# A nanobody against a YD repeat-containing protein

A tyrosine set in a β-strand is the most distinctive residue of this site, offering a broad aromatic ring among aliphatic, polar and charged neighbors. It belongs to a YD repeat-containing protein from Paraburkholderia, and the sequence used here may be just one domain. The binder is a nanobody (VHH) of 126 residues.

Target sequence: MNVSNIPPAPNTYANGQKQVQFNPSGAGGQAGQYIYYDEDGKKILSQNKSANGHVGFELDYRKDGTIFSSTITGADNVDKTMIYGSK

Starting nanobody: QVQLVESGGGSVQAGGSLRLSCAASGNVYRIKSVGWFRQAPGKEREGVAALNTRLGTTYYADSVKGRFTVSLDNAKNTVYLQMNSLKPEDTALYYCAAALRFNLDGLLDENNYDYWGQGTQVTVSA

Predicted complex (target, then binder):
Amino acid sequence: MNVSNIPPAPNTYANGQKQVQFNPSGAGGQAGQYIYYDEDGKKILSQNKSANGHVGFELDYRKDGTIFSSTITGADNVDKTMIYGSK
Amino acid sequence: QVQLVESGGGSVQAGGSLRLSCAASGNVYRIKSVGWFRQAPGKEREGVAALNTRLGTTYYADSVKGRFTVSLDNAKNTVYLQMNSLKPEDTALYYCAAALRFNLDGLLDENNYDYWGQGTQVTVSA
């Protein structure tokens, strides 16, 4: 397989910044924590996804890097959201 | 627990313009993308335009590029589809859809969408 002078890795912005970091849950497959970034390397969102794509936990960030909200979603799809105060 | 309501459909002559609206309510901060889909009689539903709500990136089917524009008004929790230079081939029932999963691609793939509106009819006469 070709490994040198390749285009930027998948899930990478044109400037080389990572779009997503995947931290596997250890159960295998696609389950785990997905951390998404903007072009400046700041976090915009973190989602804990199950193997079928269900989002059980989410952190949503403001542009200044502080947490805007956290949400826990149970198997019944009922959300419990905390919205955090800012300055 | 997201509700979507489309509006703005109607009849227009070819070459005309319409603006569709998709008003979102409920847990709107959970929405990671909004897509517009359409289904003409006897055809499969197809993705038309989509917007990633966090990155602001937009996606268009080749058949509508340069004619349709998707945009977001965060203050009103509303996504718009501006349709210009309409053709009879654009006649369809138009749906908006919302995804709670954050995806970097496949935003025109209806299988990535969790919540759907009831649709609004667009009819373009020759």
């Amino acid at each position: 397989m070709n490994v040198s002078n390749i285009p930027p890795a998948p899930n990478t912005y044109a400037n080389g910044q990572k779009q997503v970091q995947f931290n596997p849950s250890g159960a295998g497959g696609q389950a785990g924590q997905y951390i998404y970034y903007d072009e400046d390397g700041k976090k915009i969102l973190s989602q804990n996804k199950s193997a079928n794509g269900h989002v059980g936990f989410e952190l949503d960030y403001r542009k200044d890097g502080t947490i805007f909200s956290s949400t826990i979603t149970g198997a019944d799809n009922v959300d419990k959201t905390m919205i955090y105060g800012s300055k | 627990q997201v509700q979507l309501v489309e509006s703005g459909g109607g009849s227009v002559q070819a070459g005309g313009s319409l603006r569709l609206s998709c008003a979102a309510s409920g847990n709107v901060y959970r929405i990671k993308s909004v897509g517009w889909f359409r289904q003409a009689p006897g055809k499969e539903r197809e993705g038309v335009a989509a917007l990633n709500t966090r990155l602001g990136t937009t996606y268009y089917a080749d058949s509508v590029k340069g004619r349709f524009t998707v945009s977001l008004d965060n203050a009103k929790n509303t996504v718009y589809l501006q349709m210009n230079s309409l053709k009879p081939e654009d006649t369809a029932l138009y749906y908006c859809a919302a995804a709670l999963r954050f995806n970097l691609d496949g935003l025109l793939d209806e299988n990535n969408y969790d919540y759907w509106g009831q649709g609004t009819q667009v009819t373009v006469s020759a």

All structures and binding outcomes here are computer predictions, with nothing measured. Residues are numbered sequentially along each chain, without an antibody numbering scheme. Each round mutates the baseline, the best design so far. The starting nanobody serves as the first baseline, although it has no reliably modelled position on the target.

## CDR3 and the strands around the target's Y36

Round 1 combines K32H and S33T in CDR1 with F102L in CDR3. All told, this variant is predicted to bind the target more weakly. It gives up a full positive charge and an aromatic ring, but neither it nor its parent docks convincingly, so contacts cannot explain the difference. The starting design remains the baseline.

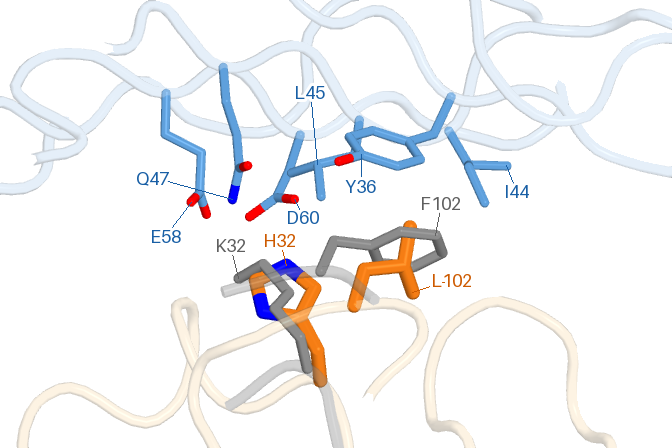
F102L and K32H near the target's Y36, L45 and E58, with old side chains in gray, new ones in orange and target residues in blue. These views use one predicted model apiece and draw its polar contacts as dashes; some don't hold up in repeat predictions, and the text doesn't count them.

Round 2 makes N103E in CDR3, which renders the binder more potent in the prediction. The complex now has a credible arrangement, in which the new glutamate forms a salt bridge with the target's K49. Asparagine has no charge to offer that lysine, and the new pairing plausibly helps fix the loop in place. N103E is carried forward.

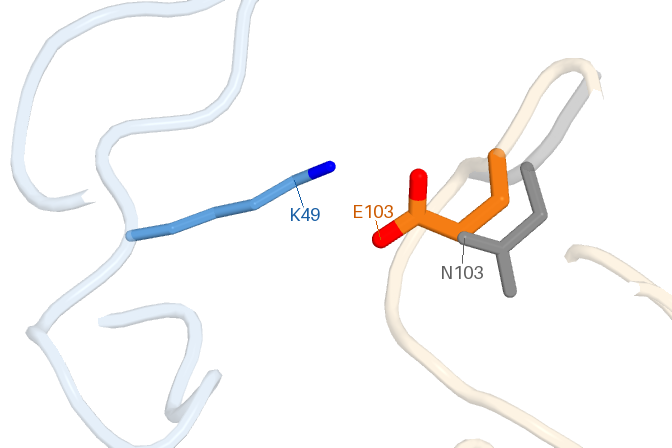
N103E beside the target's K49.

Round 3 joins K32H and V34Y in CDR1 with F102L, and predicted binding gets much worse. In the baseline, the binder's K32 lies against the target's L45 and pairs with E58. The binder's F102 rests on the target's Y36 and L45, with backbone hydrogen bonds to Y36, Q47 and K49, while V34 makes no lasting contact.

The variant has no dependable placement. Histidine is shorter than lysine and mostly neutral, and leucine lacks a flat ring, so both may fit less well, though the bulk added at position 34 could also be responsible. The baseline stands.

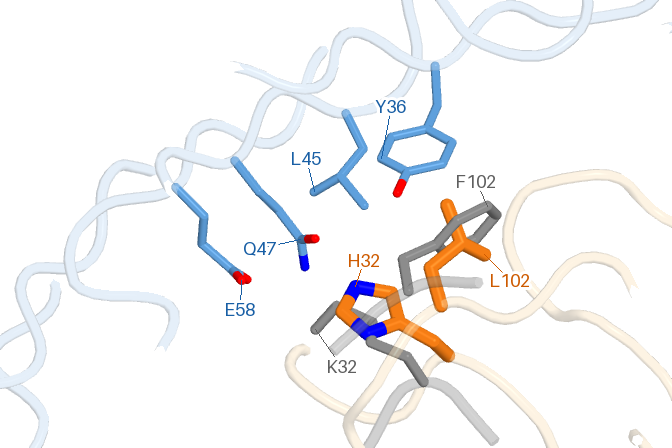
F102L and K32H with the target's Y36, L45, Q47 and E58.

Round 4 brings L55V in CDR2 together with R101T and L104Y in CDR3. The computed effect is unfavorable for binding. Beforehand, the binder's L55 grazes the target's Y13 and I44, R101 sits near the like-charged K49, and L104 nestles against N11, Q19, V20 and Y36. Afterward, the pose is uncertain. Any relief of charge repulsion seems to be outweighed, but the cost cannot be assigned to one mutation, and none is kept.

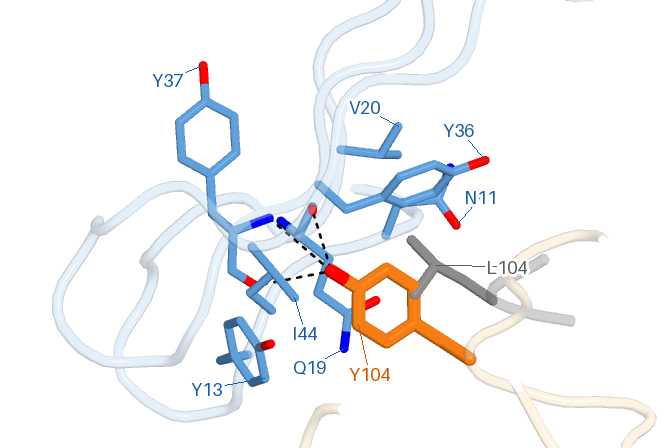
L104Y among the target's N11, Q19, V20 and Y36.

Round 5 changes a stretch of CDR3 with L100M, R101L and F102V. According to the prediction, this variant binds far worse than the baseline, and it cannot be placed with confidence. The binder's L100 originally hydrogen-bonds to the target's Q47 through its backbone, which methionine could also do in principle. Removing the charge at 101 again fails to rescue a combination. A small, branched valine at 102 would cover less of the target's Y36 and L45, making it a plausible but unproven cause. All three mutations are dropped.

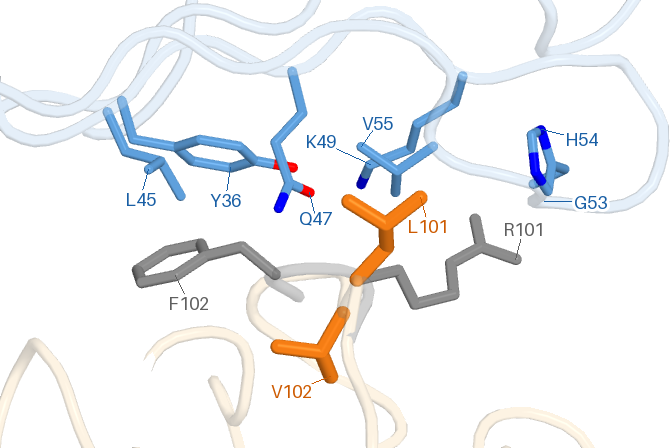
R101L and F102V, laid onto the earlier design's pose, near the target's Y36, L45, Q47 and K49.

## CDR1 and the target's E58 and D79

Round 6 makes R30K in CDR1, which likely loses to the baseline on binding by a wide margin. The binder's R30 forms salt bridges with both E58 and D79 of the target, leans on T71 and hydrogen-bonds to T73. With lysine, no reliable pose remains. The charge is the same, so in this setting the broad guanidinium group probably matters, since it can engage several partners more readily than a single amino group can. Arginine stays.

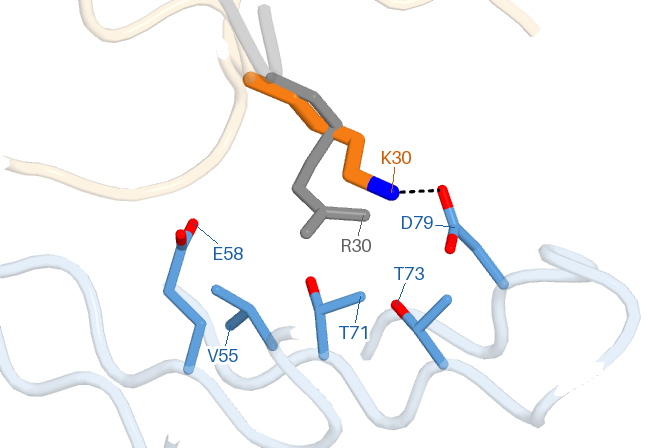
R30K with the target's E58, T71, T73 and D79.

Round 7 tries R30Y. This variant is expected to bind much more weakly, and its position on the target is again unresolved. Tyrosine offers bulk and a hydroxyl but cannot form salt bridges, which presumably makes it a poor occupant of the space between the target's E58 and D79. It is not adopted.

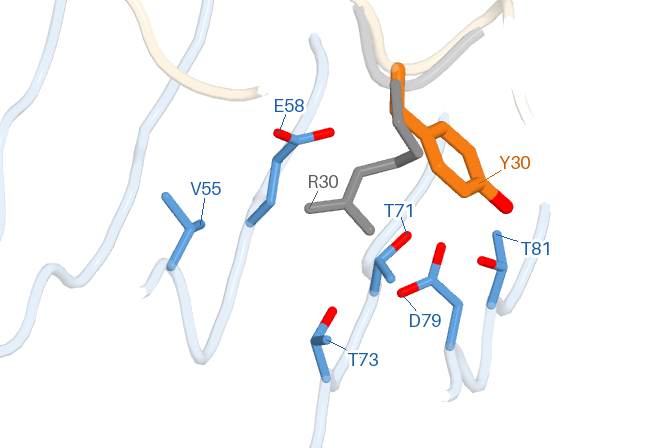
R30Y, laid onto the earlier design's pose, near the target's E58, T73 and D79.

Round 8 makes Y29N in CDR1, leaving the binder about as potent as before in the prediction. The tyrosine only brushes the target's D79 and T81, and the smaller asparagine makes no persistent contact. The ring appears to contribute little here, and the baseline is unchanged.

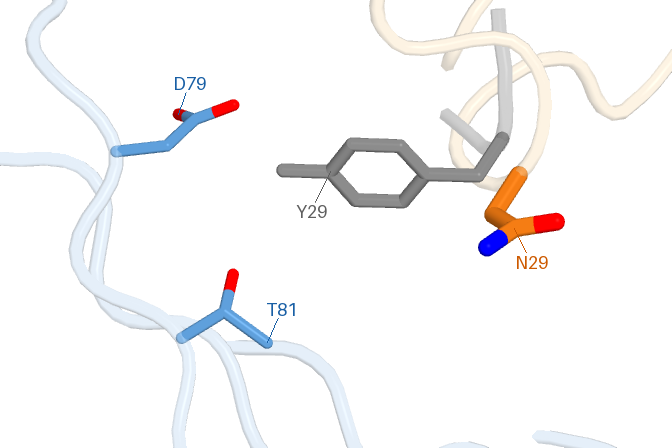
Y29N near the target's D79 and T81.

Round 9 combines Y29F and K32N in CDR1 with L55Y in CDR2. Modelled binding gets worse, and the variant finds no trustworthy pose. The binder's Y29 and L55 touch the target only lightly in the baseline, whereas K32 has its salt bridge to the target's E58 and its contact with L45. A short, neutral asparagine is the natural suspect, although the larger residue at 55 may contribute. The set is discarded.

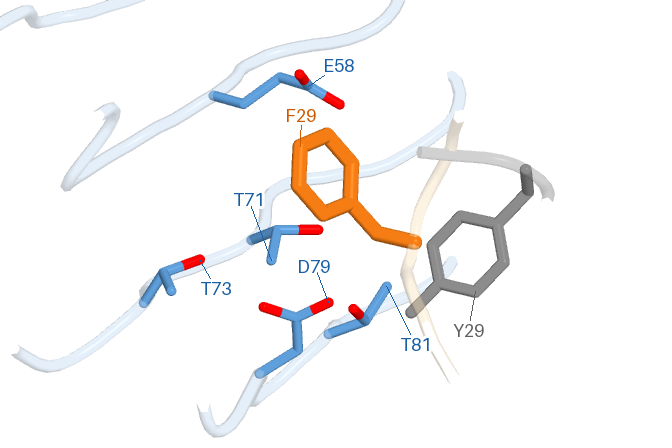
Y29F, laid onto the earlier design's pose, near the target's D79 and T81.

Round 10 makes N27R in CDR1, and the predicted effect is favorable. Asparagine scarcely reaches the target's D79, while the longer, positive arginine forms a salt bridge with it. Elsewhere, the binder's R54 gains a hydrogen bond to the backbone of the target's I44. The gain probably comes from matching an acidic surface with another positive charge, perhaps helped by the adjustment in CDR2. N27R joins N103E in the baseline.

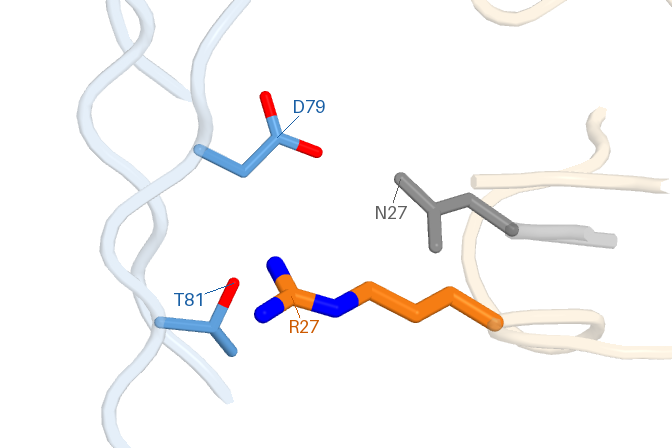
N27R beside the target's D79 and T81.

## The charged network across the loops

Round 11 spans the CDRs with K32R, R54Y and E103S. According to the prediction, the variant binds far worse than the baseline, with no secure docking position. In the baseline, the binder's K32 pairs with the target's E58 and D60, and E103 pairs with K49. The binder's R54 forms a salt bridge with the target's D60, lies along I44 and hydrogen-bonds to the backbones of I44 and Y61.

Tyrosine and serine cannot maintain salt bridges, and arginine changes the shape of the charge at 32. Lost charge pairing is a reasonable explanation, though the individual effects are unknown. None of these mutations is retained.

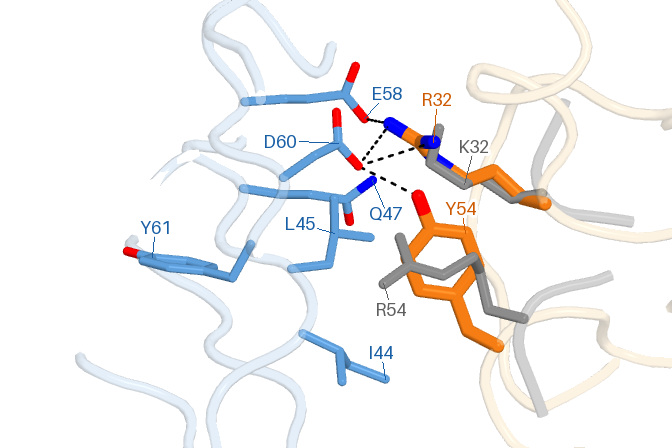
R54Y and K32R with the target's I44, E58, D60 and Y61.

Round 12 repeats R30K, now with R27 present. Against the baseline, it likely loses heavily on binding. Lysine lies against the target's D79 and keeps that salt bridge, but gives up arginine's links to E58, T71 and T73.

The nanobody also shifts. Its F102 gains contact with the target's I44, while R54 loses its hydrogen bond to the I44 backbone, L100 its backbone bond to Q47, and R101 its contact with G53. Lysine seems to serve just one of the acids that arginine spans, and the baseline keeps R30.

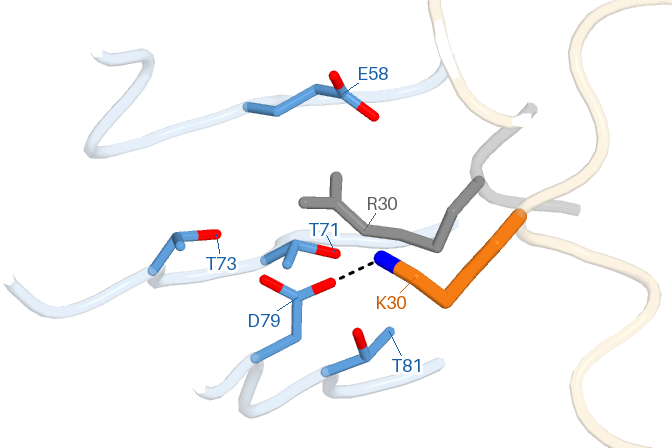
R30K with the target's E58, T71, T73 and D79.

Round 13 combines Y29I and R30K in CDR1 with L104F in CDR3. All told, this variant is predicted to bind more strongly. The binder's Y29, which in this baseline rests on the target's F68 and T81, gives way to an isoleucine that skims E58, D60, S69, T71 and T81. K30 lies against both E58 and D79, and this time its salt bridge goes to E58. F104 sits against the target's Q19 and Y36, without leucine's contacts to N11 and V20.

The binder's R27, R54 and L55 gain close contact with the target's N77, D60 and D38, respectively. The contacts that R54, L100 and R101 lose in round 12 disappear here too, so they are evidently dispensable. Since R30K alone is predicted to hurt, its companions appear to compensate, perhaps by steering the lysine toward E58 or by setting an aromatic ring against Y36. Neither is tested alone, and all three mutations enter the baseline together.

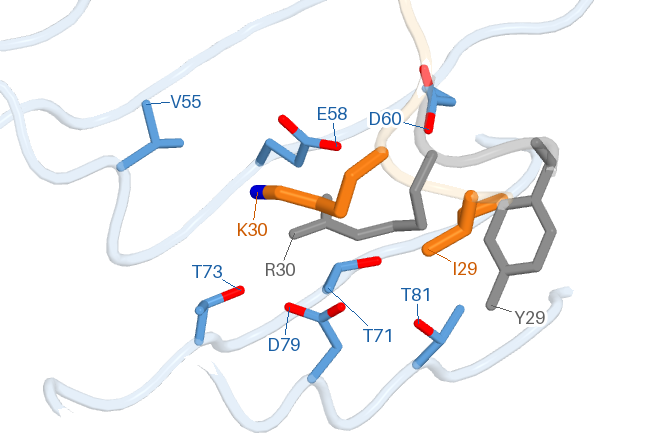
R30K and Y29I with the target's E58, D60, T71, D79 and T81.

Round 14 makes R27K, which renders the binder far less potent in the prediction. Lysine keeps the salt bridge to the target's D79 and lies against that residue, but loses arginine's contact with N77. The binder's K30 turns from the target's E58 to D79 and T73, R54 loses its close fit against D60, and I29 gains contact with F68.

Both lysines now pair with the same aspartate. As in round 12, a large predicted loss accompanies the departure of residue 30 from E58, suggesting that the distribution of charges matters as well as their total. R27 is retained.

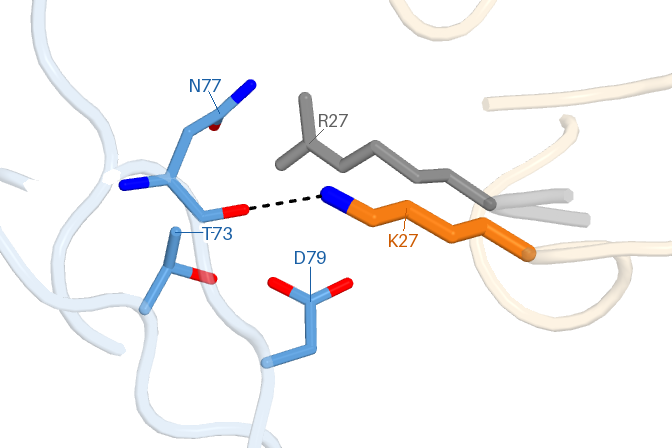
R27K with the target's T73, N77 and D79.

## The periphery and the nonpolar patch

Round 15 combines R27Y in CDR1, R54Q in CDR2 and F102W in CDR3. Predicted binding gets much worse, and the pose becomes unreliable. The neutral replacements cannot sustain the salt bridges from the binder's R27 to the target's D79 and from R54 to D60. Tryptophan may also be too large for the place that F102 occupies against the target's Y36, I44 and L45. These possibilities cannot be separated, and the baseline holds.

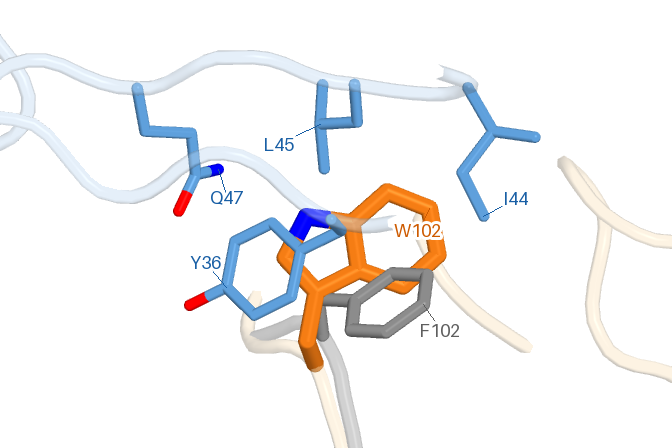
F102W, laid onto the earlier design's pose, with the target's Y36, I44 and L45.

Round 16 makes I29R in CDR1, and the computed effect on binding is roughly neutral. Arginine trades isoleucine's glancing contacts for a closer fit against the target's T81 and I83, but forms no salt bridge with the nearby acids. Together with Y29N, this suggests a tolerant position where an unpaired charge adds little. I29 stays.

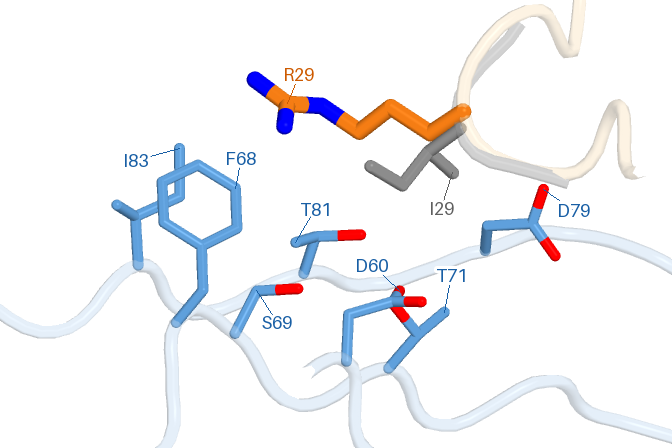
I29R near the target's D60, D79, T81 and I83.

## What the target asks of a binder

The best design overall comes from round 13 and carries N27R, Y29I, R30K, N103E and L104F. It has a confidently modelled interface and is predicted to bind far better than the starting nanobody.

Final nanobody: QVQLVESGGGSVQAGGSLRLSCAASGRVIKIKSVGWFRQAPGKEREGVAALNTRLGTTYYADSVKGRFTVSLDNAKNTVYLQMNSLKPEDTALYYCAAALRFEFDGLLDENNYDYWGQGTQVTVSA

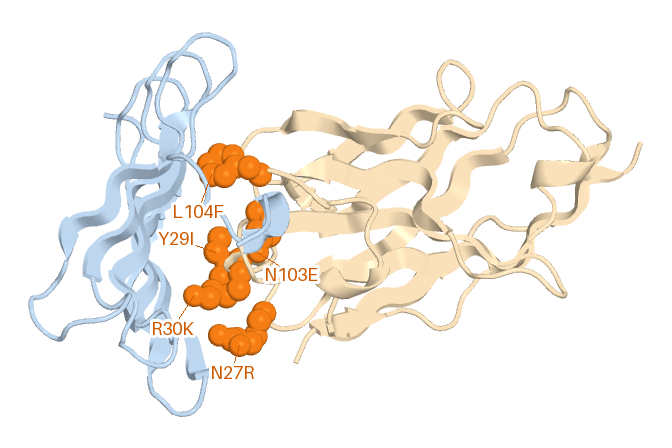
The whole final complex, with the target in pale blue, the binder in pale orange and side chains that differ from the start as orange spheres.

The predictions favor long, positive side chains spread across the target's acids. The binder's R27 pairs with D79 and touches N77, K30 and K32 pair with E58, and R54 pairs with D60. Arginine is clearly preferred to lysine at 27. It is also preferred at 30 when that position changes alone, and lysine succeeds there only alongside Y29I and L104F. Glutamate at 103 is favored over asparagine, apparently through the target's K49, although that salt bridge is not among the main contacts of the final model.

The nonpolar part of the interface rests on the binder's F102 against the target's Y36, I44 and L45, with F104 against Q19 and Y36, and L55 against D38 and I44. Every replacement of F102, L55, K32 or R54 belongs to a combination predicted to bind worse, so keeping these residues is prudent, though their separate worth is untested. Position 29 offers the most apparent freedom.

The predictions argue against removing the positive charges that face the target's acids, drawing residue 30 away from E58, or treating lysine and arginine as interchangeable.